The surface this nanobody covered was mostly a helix near the target's C-terminus, where leucines lay among charged and polar side chains, with a short strand alongside. The target was the protein component of ribonuclease P from Lutibacter. All structures here were computed, and every effect on binding was a judgment drawn from a prediction model's assessment of the interface, not a measurement.

Target sequence: MRSILGKEEKLKHRKLIEQLFKEGLRINSNGIQLVYLKIQHKGTFPIKVGFSVPKRIMKLAVDRNRLKRRMREVYRKNKHLFYKNISEQYIFMFIYTAKDELKYLEIEELILNLQLKFINKIEENEKKI

Starting nanobody: QLQLQESGPGLVKPSETLSLTCTVSGGSVSSLLVLWSWIRQPPGKGLEWIGHILEGGYISYNPSLKNRVTISVDTSKNQFSLKLSSVTAADTAVYYCARKDFYGGDSDSRGQGTLVTVSS

Modelled complex:
Amino acid sequence: MRSILGKEEKLKHRKLIEQLFKEGLRINSNGIQLVYLKIQHKGTFPIKVGFSVPKRIMKLAVDRNRLKRRMREVYRKNKHLFYKNISEQYIFMFIYTAKDELKYLEIEELILNLQLKFINKIEENEKKI
Amino acid sequence: QLQLQESGPGLVKPSETLSLTCTVSGGSVSSLLVLWSWIRQPPGKGLEWIGHILEGGYISYNPSLKNRVTISVDTSKNQFSLKLSSVTAADTAVYYCARKDFYGGDSDSRGQGTLVTVSS
């Protein structure tokens, strides 16, 4: 089964990105931050997502692009977990905040932990043990 | 080897606050991908989820208990705690602390449980 991150799932619209940083809620997982905002956007996907590696943290473009690809791949593989229990549309930005270059598995752990925190923040129902 | 141990008073008077602490050994309350949870089992009934806390202080509560429950963590002591205010006889139960790992290979773990009786 293909789990490609399609064009309509990508957060590219400048005005939405500006609104996300102005009004968005922030969740941290010690090395990656998720900024999210509940907002209606065009398209059928629940979430439009972007990935950022600040130049201040990683000076070489090749390193930033590699880290963005790792974050994007982790999200793409696990995006169904973010879709659980949401009935509204969201926009996301994953921001790399670790000082060192994290390996794929380390990024996976952090993004999955952000998923748990995200669901925890938006969930209205009881959780089973 | 991970171990969870509940501690606290076994007898609480009505209208007072039930207070329990879970001491974690063989692991860290700051572990990622873990829900540090409180559950209880009233006599003759099934398990009831009370709430949980994630690393970084992210908390969720059972909506039926939300107004009376507080969960907190003390990372320096590697402990997490439960306070349940304004208790009644309906809060008599065996209380367990638990570790739930949704994404890792580790099994879920639960303490031995501690009976808390609400009685005059």

Residues are numbered sequentially along each chain, not by an antibody scheme. At the start, the binder's CDR1 lay against target E109, L112 and N113. CDR2 followed the helix from N113 to K121 and reached the strand at I27 and N28, while CDR3 met target L81, L112, Q115 and L116. Each candidate was made from the best design so far, called the template, and compared with it.

The first candidate, F102Y in CDR3, was predicted to be harmless but no improvement. Both phenylalanine and tyrosine rested against target L116, and the added hydroxyl found no partner. Elsewhere, binder Y58 lost its contact with target K121. The starting design remained the template.

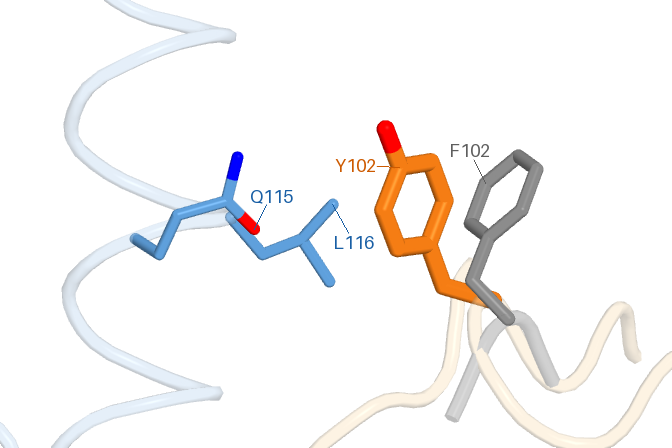
F102Y beside target Q115 and L116, with the old side chain in gray, the new one in orange and target residues in blue. In every panel, a dashed line is a polar contact in that particular model; only those that persist from model to model count as bonds in the text.

The opposite exchange next door, Y103F, was predicted to impair binding. The tyrosine had nestled against target L81, L112 and L116 while hydrogen bonding to Q115, and the model could not place the phenylalanine version reliably. Since the ring was retained, the hydroxyl probably helped fix it at the polar edge of this leucine patch.

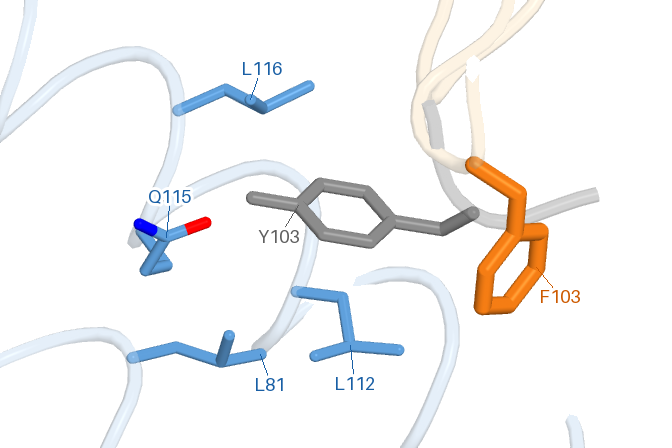
Y103F with target L81, L112, Q115 and L116.

In CDR1, L32R gave a far poorer predicted binder. Leucine had lain against target E109 and N113. Arginine might seem a natural partner for that glutamate, but no dependable binding arrangement emerged. A long, charged side chain may have been hard to accommodate so close to the helix.

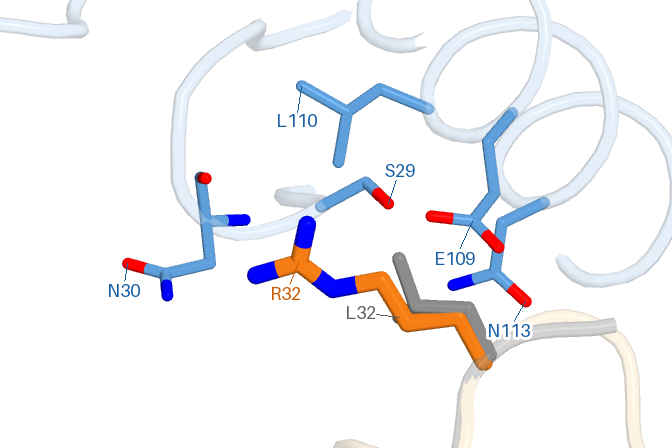
L32R laid onto the template's pose, near target S29, N30, E109, L110 and N113.

E55Q, in CDR2, was expected to reduce affinity sharply. The glutamate had made a salt bridge and a backbone hydrogen bond with target K117, along with a hydrogen bond to N113. Glutamine has nearly the same shape and can still hydrogen bond, yet its placement was uncertain, which suggested that the negative charge mattered.

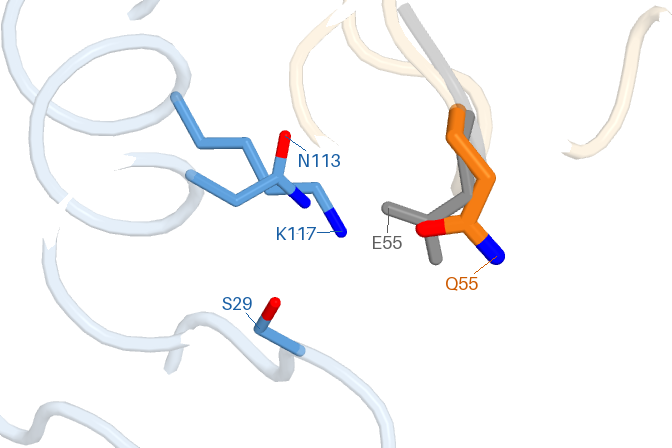
E55Q overlaid on the template's pose, with target S29, N113 and K117.

Back in CDR1, L33Y was predicted to be very harmful. L33 had fitted against target E109, L112 and N113, with a backbone hydrogen bond to N113. The tyrosine's contacts could not be trusted, but a bulky ring could plausibly have pushed the loop away from the helix and strained that bond.

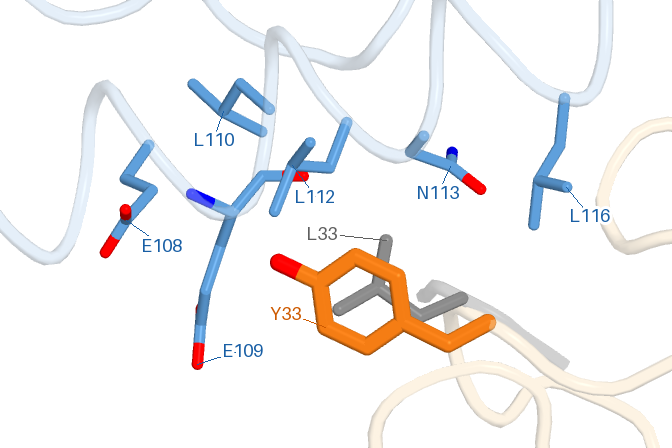
L33Y among target residues including E109, L112, N113 and L116.

Methionine at the same position, L33M, was also predicted to impair binding severely. It kept the site hydrophobic, but the model no longer settled on a clear docking arrangement. Perhaps the compact, branched leucine held its place against target L112 and N113 better than a flexible chain could.

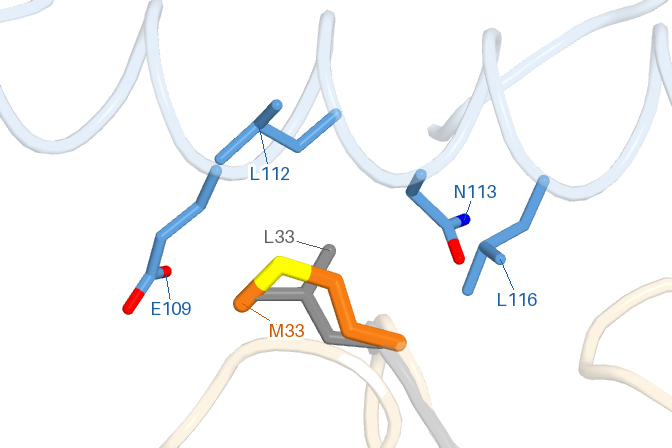
L33M facing target E109, L112, N113 and L116.

The CDR2 mutation L54D produced a much poorer predicted binder. Leucine had covered target L116, K117 and N120, whereas aspartate had no well-defined position. The likely cost was twofold: nonpolar contact with L116 was given up, and a charge was put where it would be partly shielded from water.

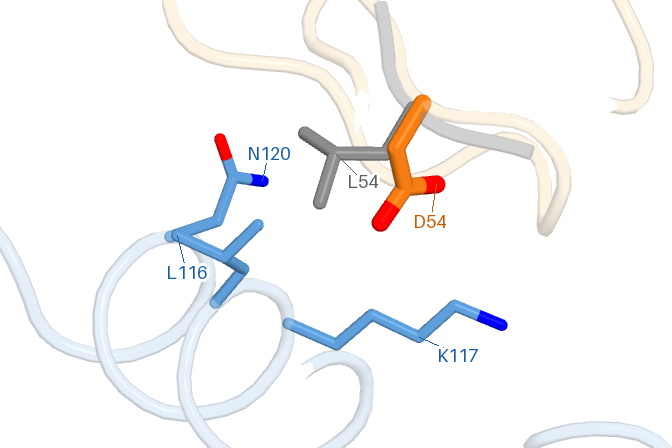
L54D superimposed on the template's pose, beside target L116, K117 and N120.

Nearby, H52L was expected to reduce affinity greatly. The histidine had hydrogen bonded to target N120, something a leucine side chain cannot do. Losing that bond may explain why the modelled complex became unreliable. The template was still the starting design.

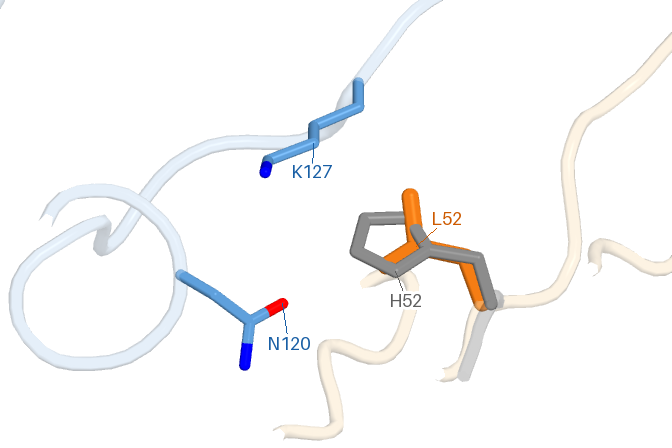
H52L placed on the template's pose, with target N120 and K127.

L54I was predicted to improve binding, and this candidate became the template. Isoleucine touched the same target residues as leucine had: L116, K117 and N120. Around it, binder L35 gained a contact with target L116 while binder Y103 lost its own. Moving the side chain's branch closer to the backbone may have let the loops settle more snugly around L116 while keeping the site nonpolar.

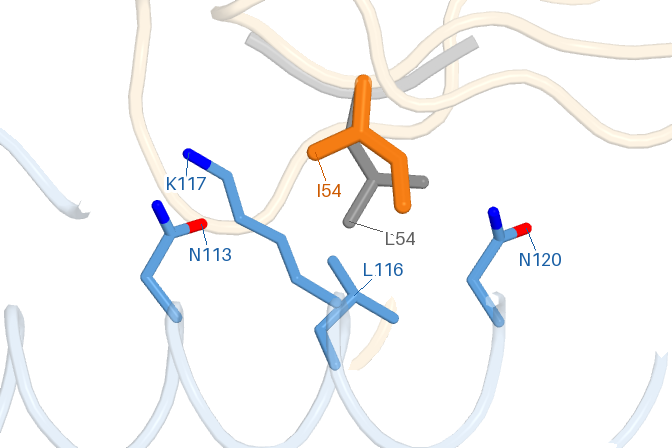
L54I against target N113, L116, K117 and N120.

On this new template, Y58T in CDR2 was predicted to be strongly harmful. The tyrosine had bridged strand and helix, contacting target I27, K117 and K121 and hydrogen bonding to the backbone of N28. Threonine was probably too short to span that gap, and the candidate yielded no convincing bound structure.

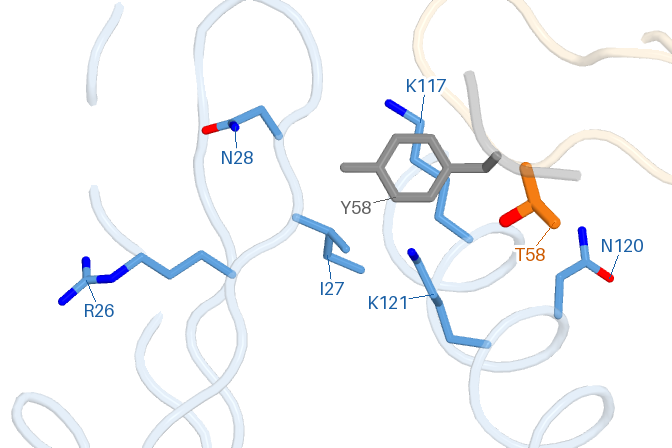
Y58T with target R26, I27, N28, K117, N120 and K121.

F102Y was then tried alongside I54, and this time it was predicted to be helpful and was carried forward. Either ring still leaned on target L116, so the contacts did not explain the gain. The altered packing around L116 after L54I may have suited tyrosine, a reminder that a mutation's value can depend on its neighbours.

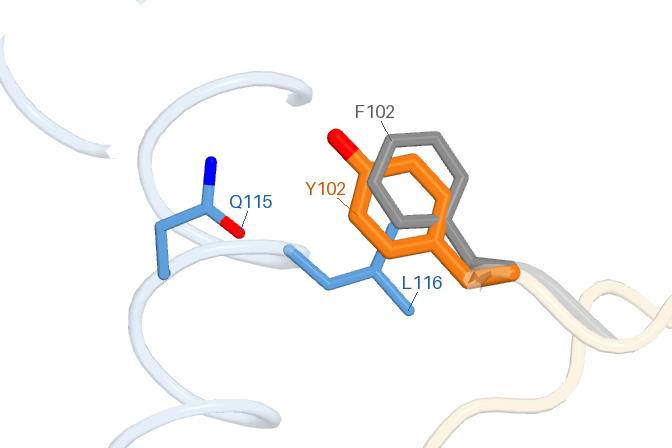
F102Y in the I54 background, next to target Q115 and L116.

Y58Q made a poorer predicted binder and was set aside. Glutamine kept the contacts with target K117 and K121 and formed a hydrogen bond to the backbone of K117, but it lost the tyrosine's links to I27 and N28. Holding the helix alone was apparently worth less than holding helix and strand together.

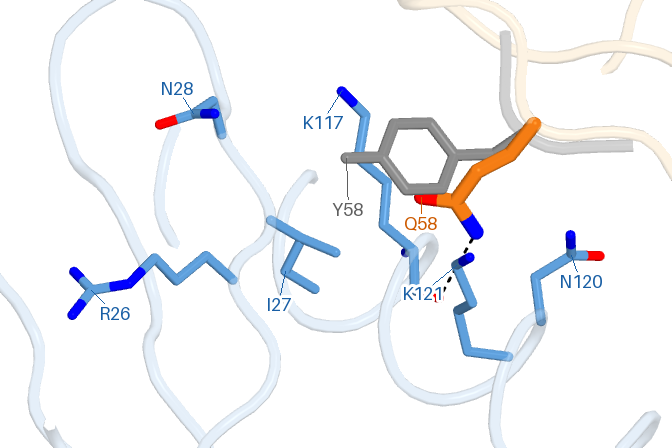
Y58Q amid target residues including I27, N28, K117 and K121.

E55D was predicted to impair binding badly. Aspartate preserved the charge but was shorter by a carbon, and the model could not say with confidence where it sat. Taken with E55Q, this implied that the position needed both charge and reach to engage target N113 and K117 at once.

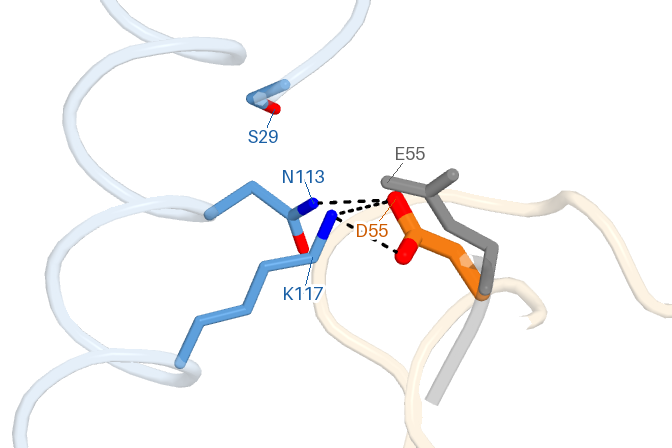
E55D near target S29, N113 and K117.

Farther along CDR2, S60L was expected to enhance affinity, and it joined the template. Serine had been hydrogen bonding to target N120, while leucine instead lay against E123 and E124, farther down the helix. Glutamates have nonpolar stems beneath their charged tips, and covering these may have outweighed the lost hydrogen bond.

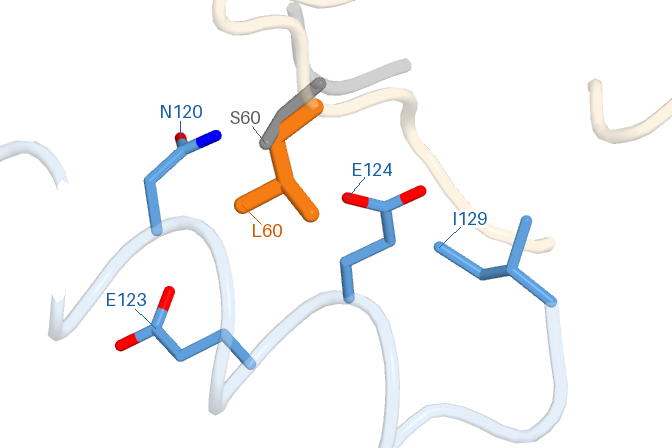
S60L with target N120, E123, E124 and I129.

The charge reversal E55R was predicted to be highly harmful. Glutamate's bonds to target N113 and K117 gave way to a complex too uncertain to interpret. Arginine would have brought a positive charge up to the lysine, presumably replacing attraction with repulsion.

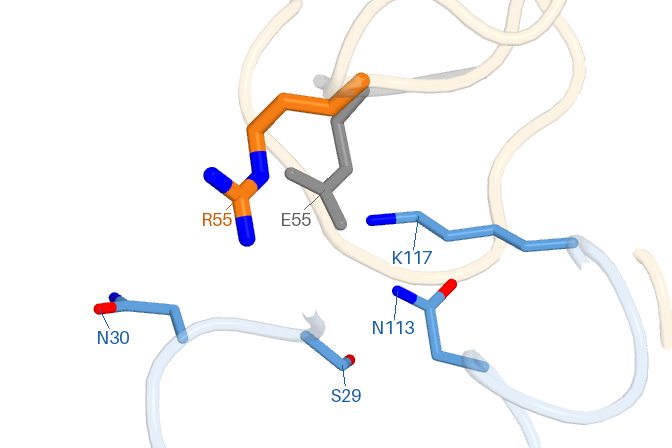
E55R mapped onto the template's pose, near target S29, N30, N113 and K117.

L33M, revisited on the template carrying I54, L60 and Y102, was expected to reduce affinity, though less drastically than before. This time methionine had a clear position and reproduced leucine's contacts with target E109, L112 and N113, including the backbone hydrogen bond. The contacts therefore did not account for the drop, although ordering a flexible side chain may have carried a cost. Leucine stayed.

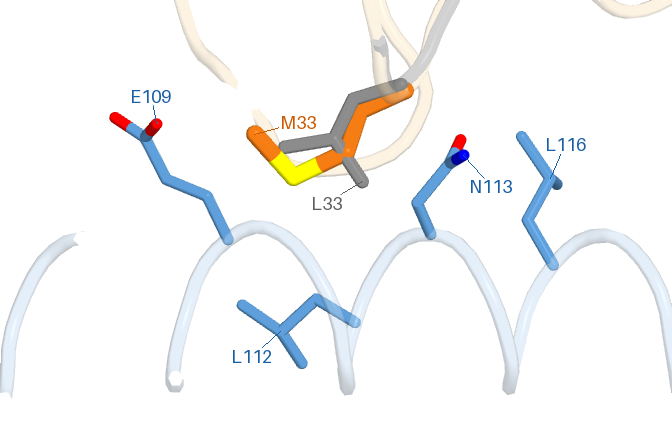
L33M on the updated template, beside target E109, L112, N113 and L116.

D108Y, in the binder's CDR3, gave a better predicted binder and was kept. Neither residue made lasting contact with the target, and elsewhere binder L33 lost its contact with target E109. Nothing at the interface explained the gain, though an indirect effect on the shape of CDR3 was possible.

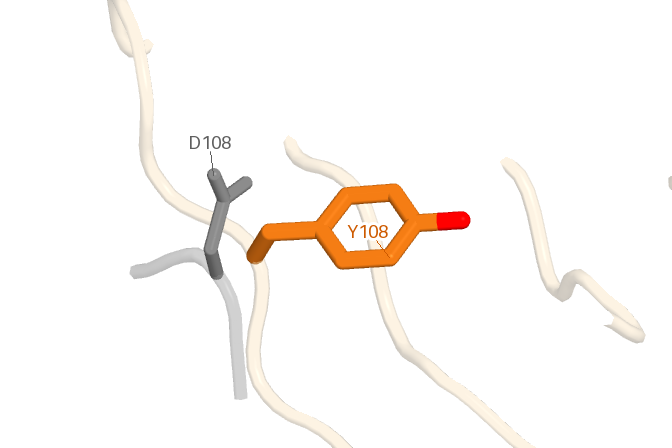
D108Y, with no target residue close enough to be drawn.

That candidate was the best overall. It combined L54I, S60L, F102Y and D108Y, had a confidently modelled interface, and was a far better predicted binder than the starting nanobody.

Final nanobody: QLQLQESGPGLVKPSETLSLTCTVSGGSVSSLLVLWSWIRQPPGKGLEWIGHIIEGGYILYNPSLKNRVTISVDTSKNQFSLKLSSVTAADTAVYYCARKDYYGGDSYSRGQGTLVTVSS

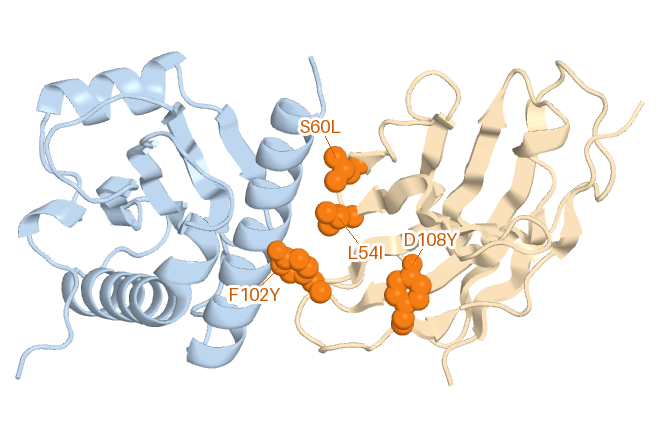
The whole final complex, with the target in pale blue, the binder in pale orange and the side chains that differ from the start as orange spheres.

Taken together, the predictions favored a binder that covered the helix's leucines with well-fitted nonpolar side chains and met its polar residues with precise partners. Target L116 was surrounded by binder L35, I54 and Y102. Isoleucine was preferred at 54, and tyrosine at 102 helped only once that isoleucine was present. Binder Y103 supplied a ring for target L81 and L112 and a hydrogen bond for Q115, while leucines at 32 and 33 sat against target N113.

On the polar side, the predictions favored glutamate at binder position 55 for target N113 and K117, and histidine at 52 for target N120, which the backbone of binder I59 also held. Position 58 did best with a tyrosine long enough to join helix and strand. Leucine at 60 extended the packing to target E123 and E124, and tyrosine at binder position 108 was preferred without any steady contact.

The changes to avoid, by these predictions, were introducing charge at binder positions 32 or 54, putting a bulkier or more flexible residue at 33, shrinking 58, removing the hydrogen-bonding groups at 52 or 103, and altering either the charge or the length of E55.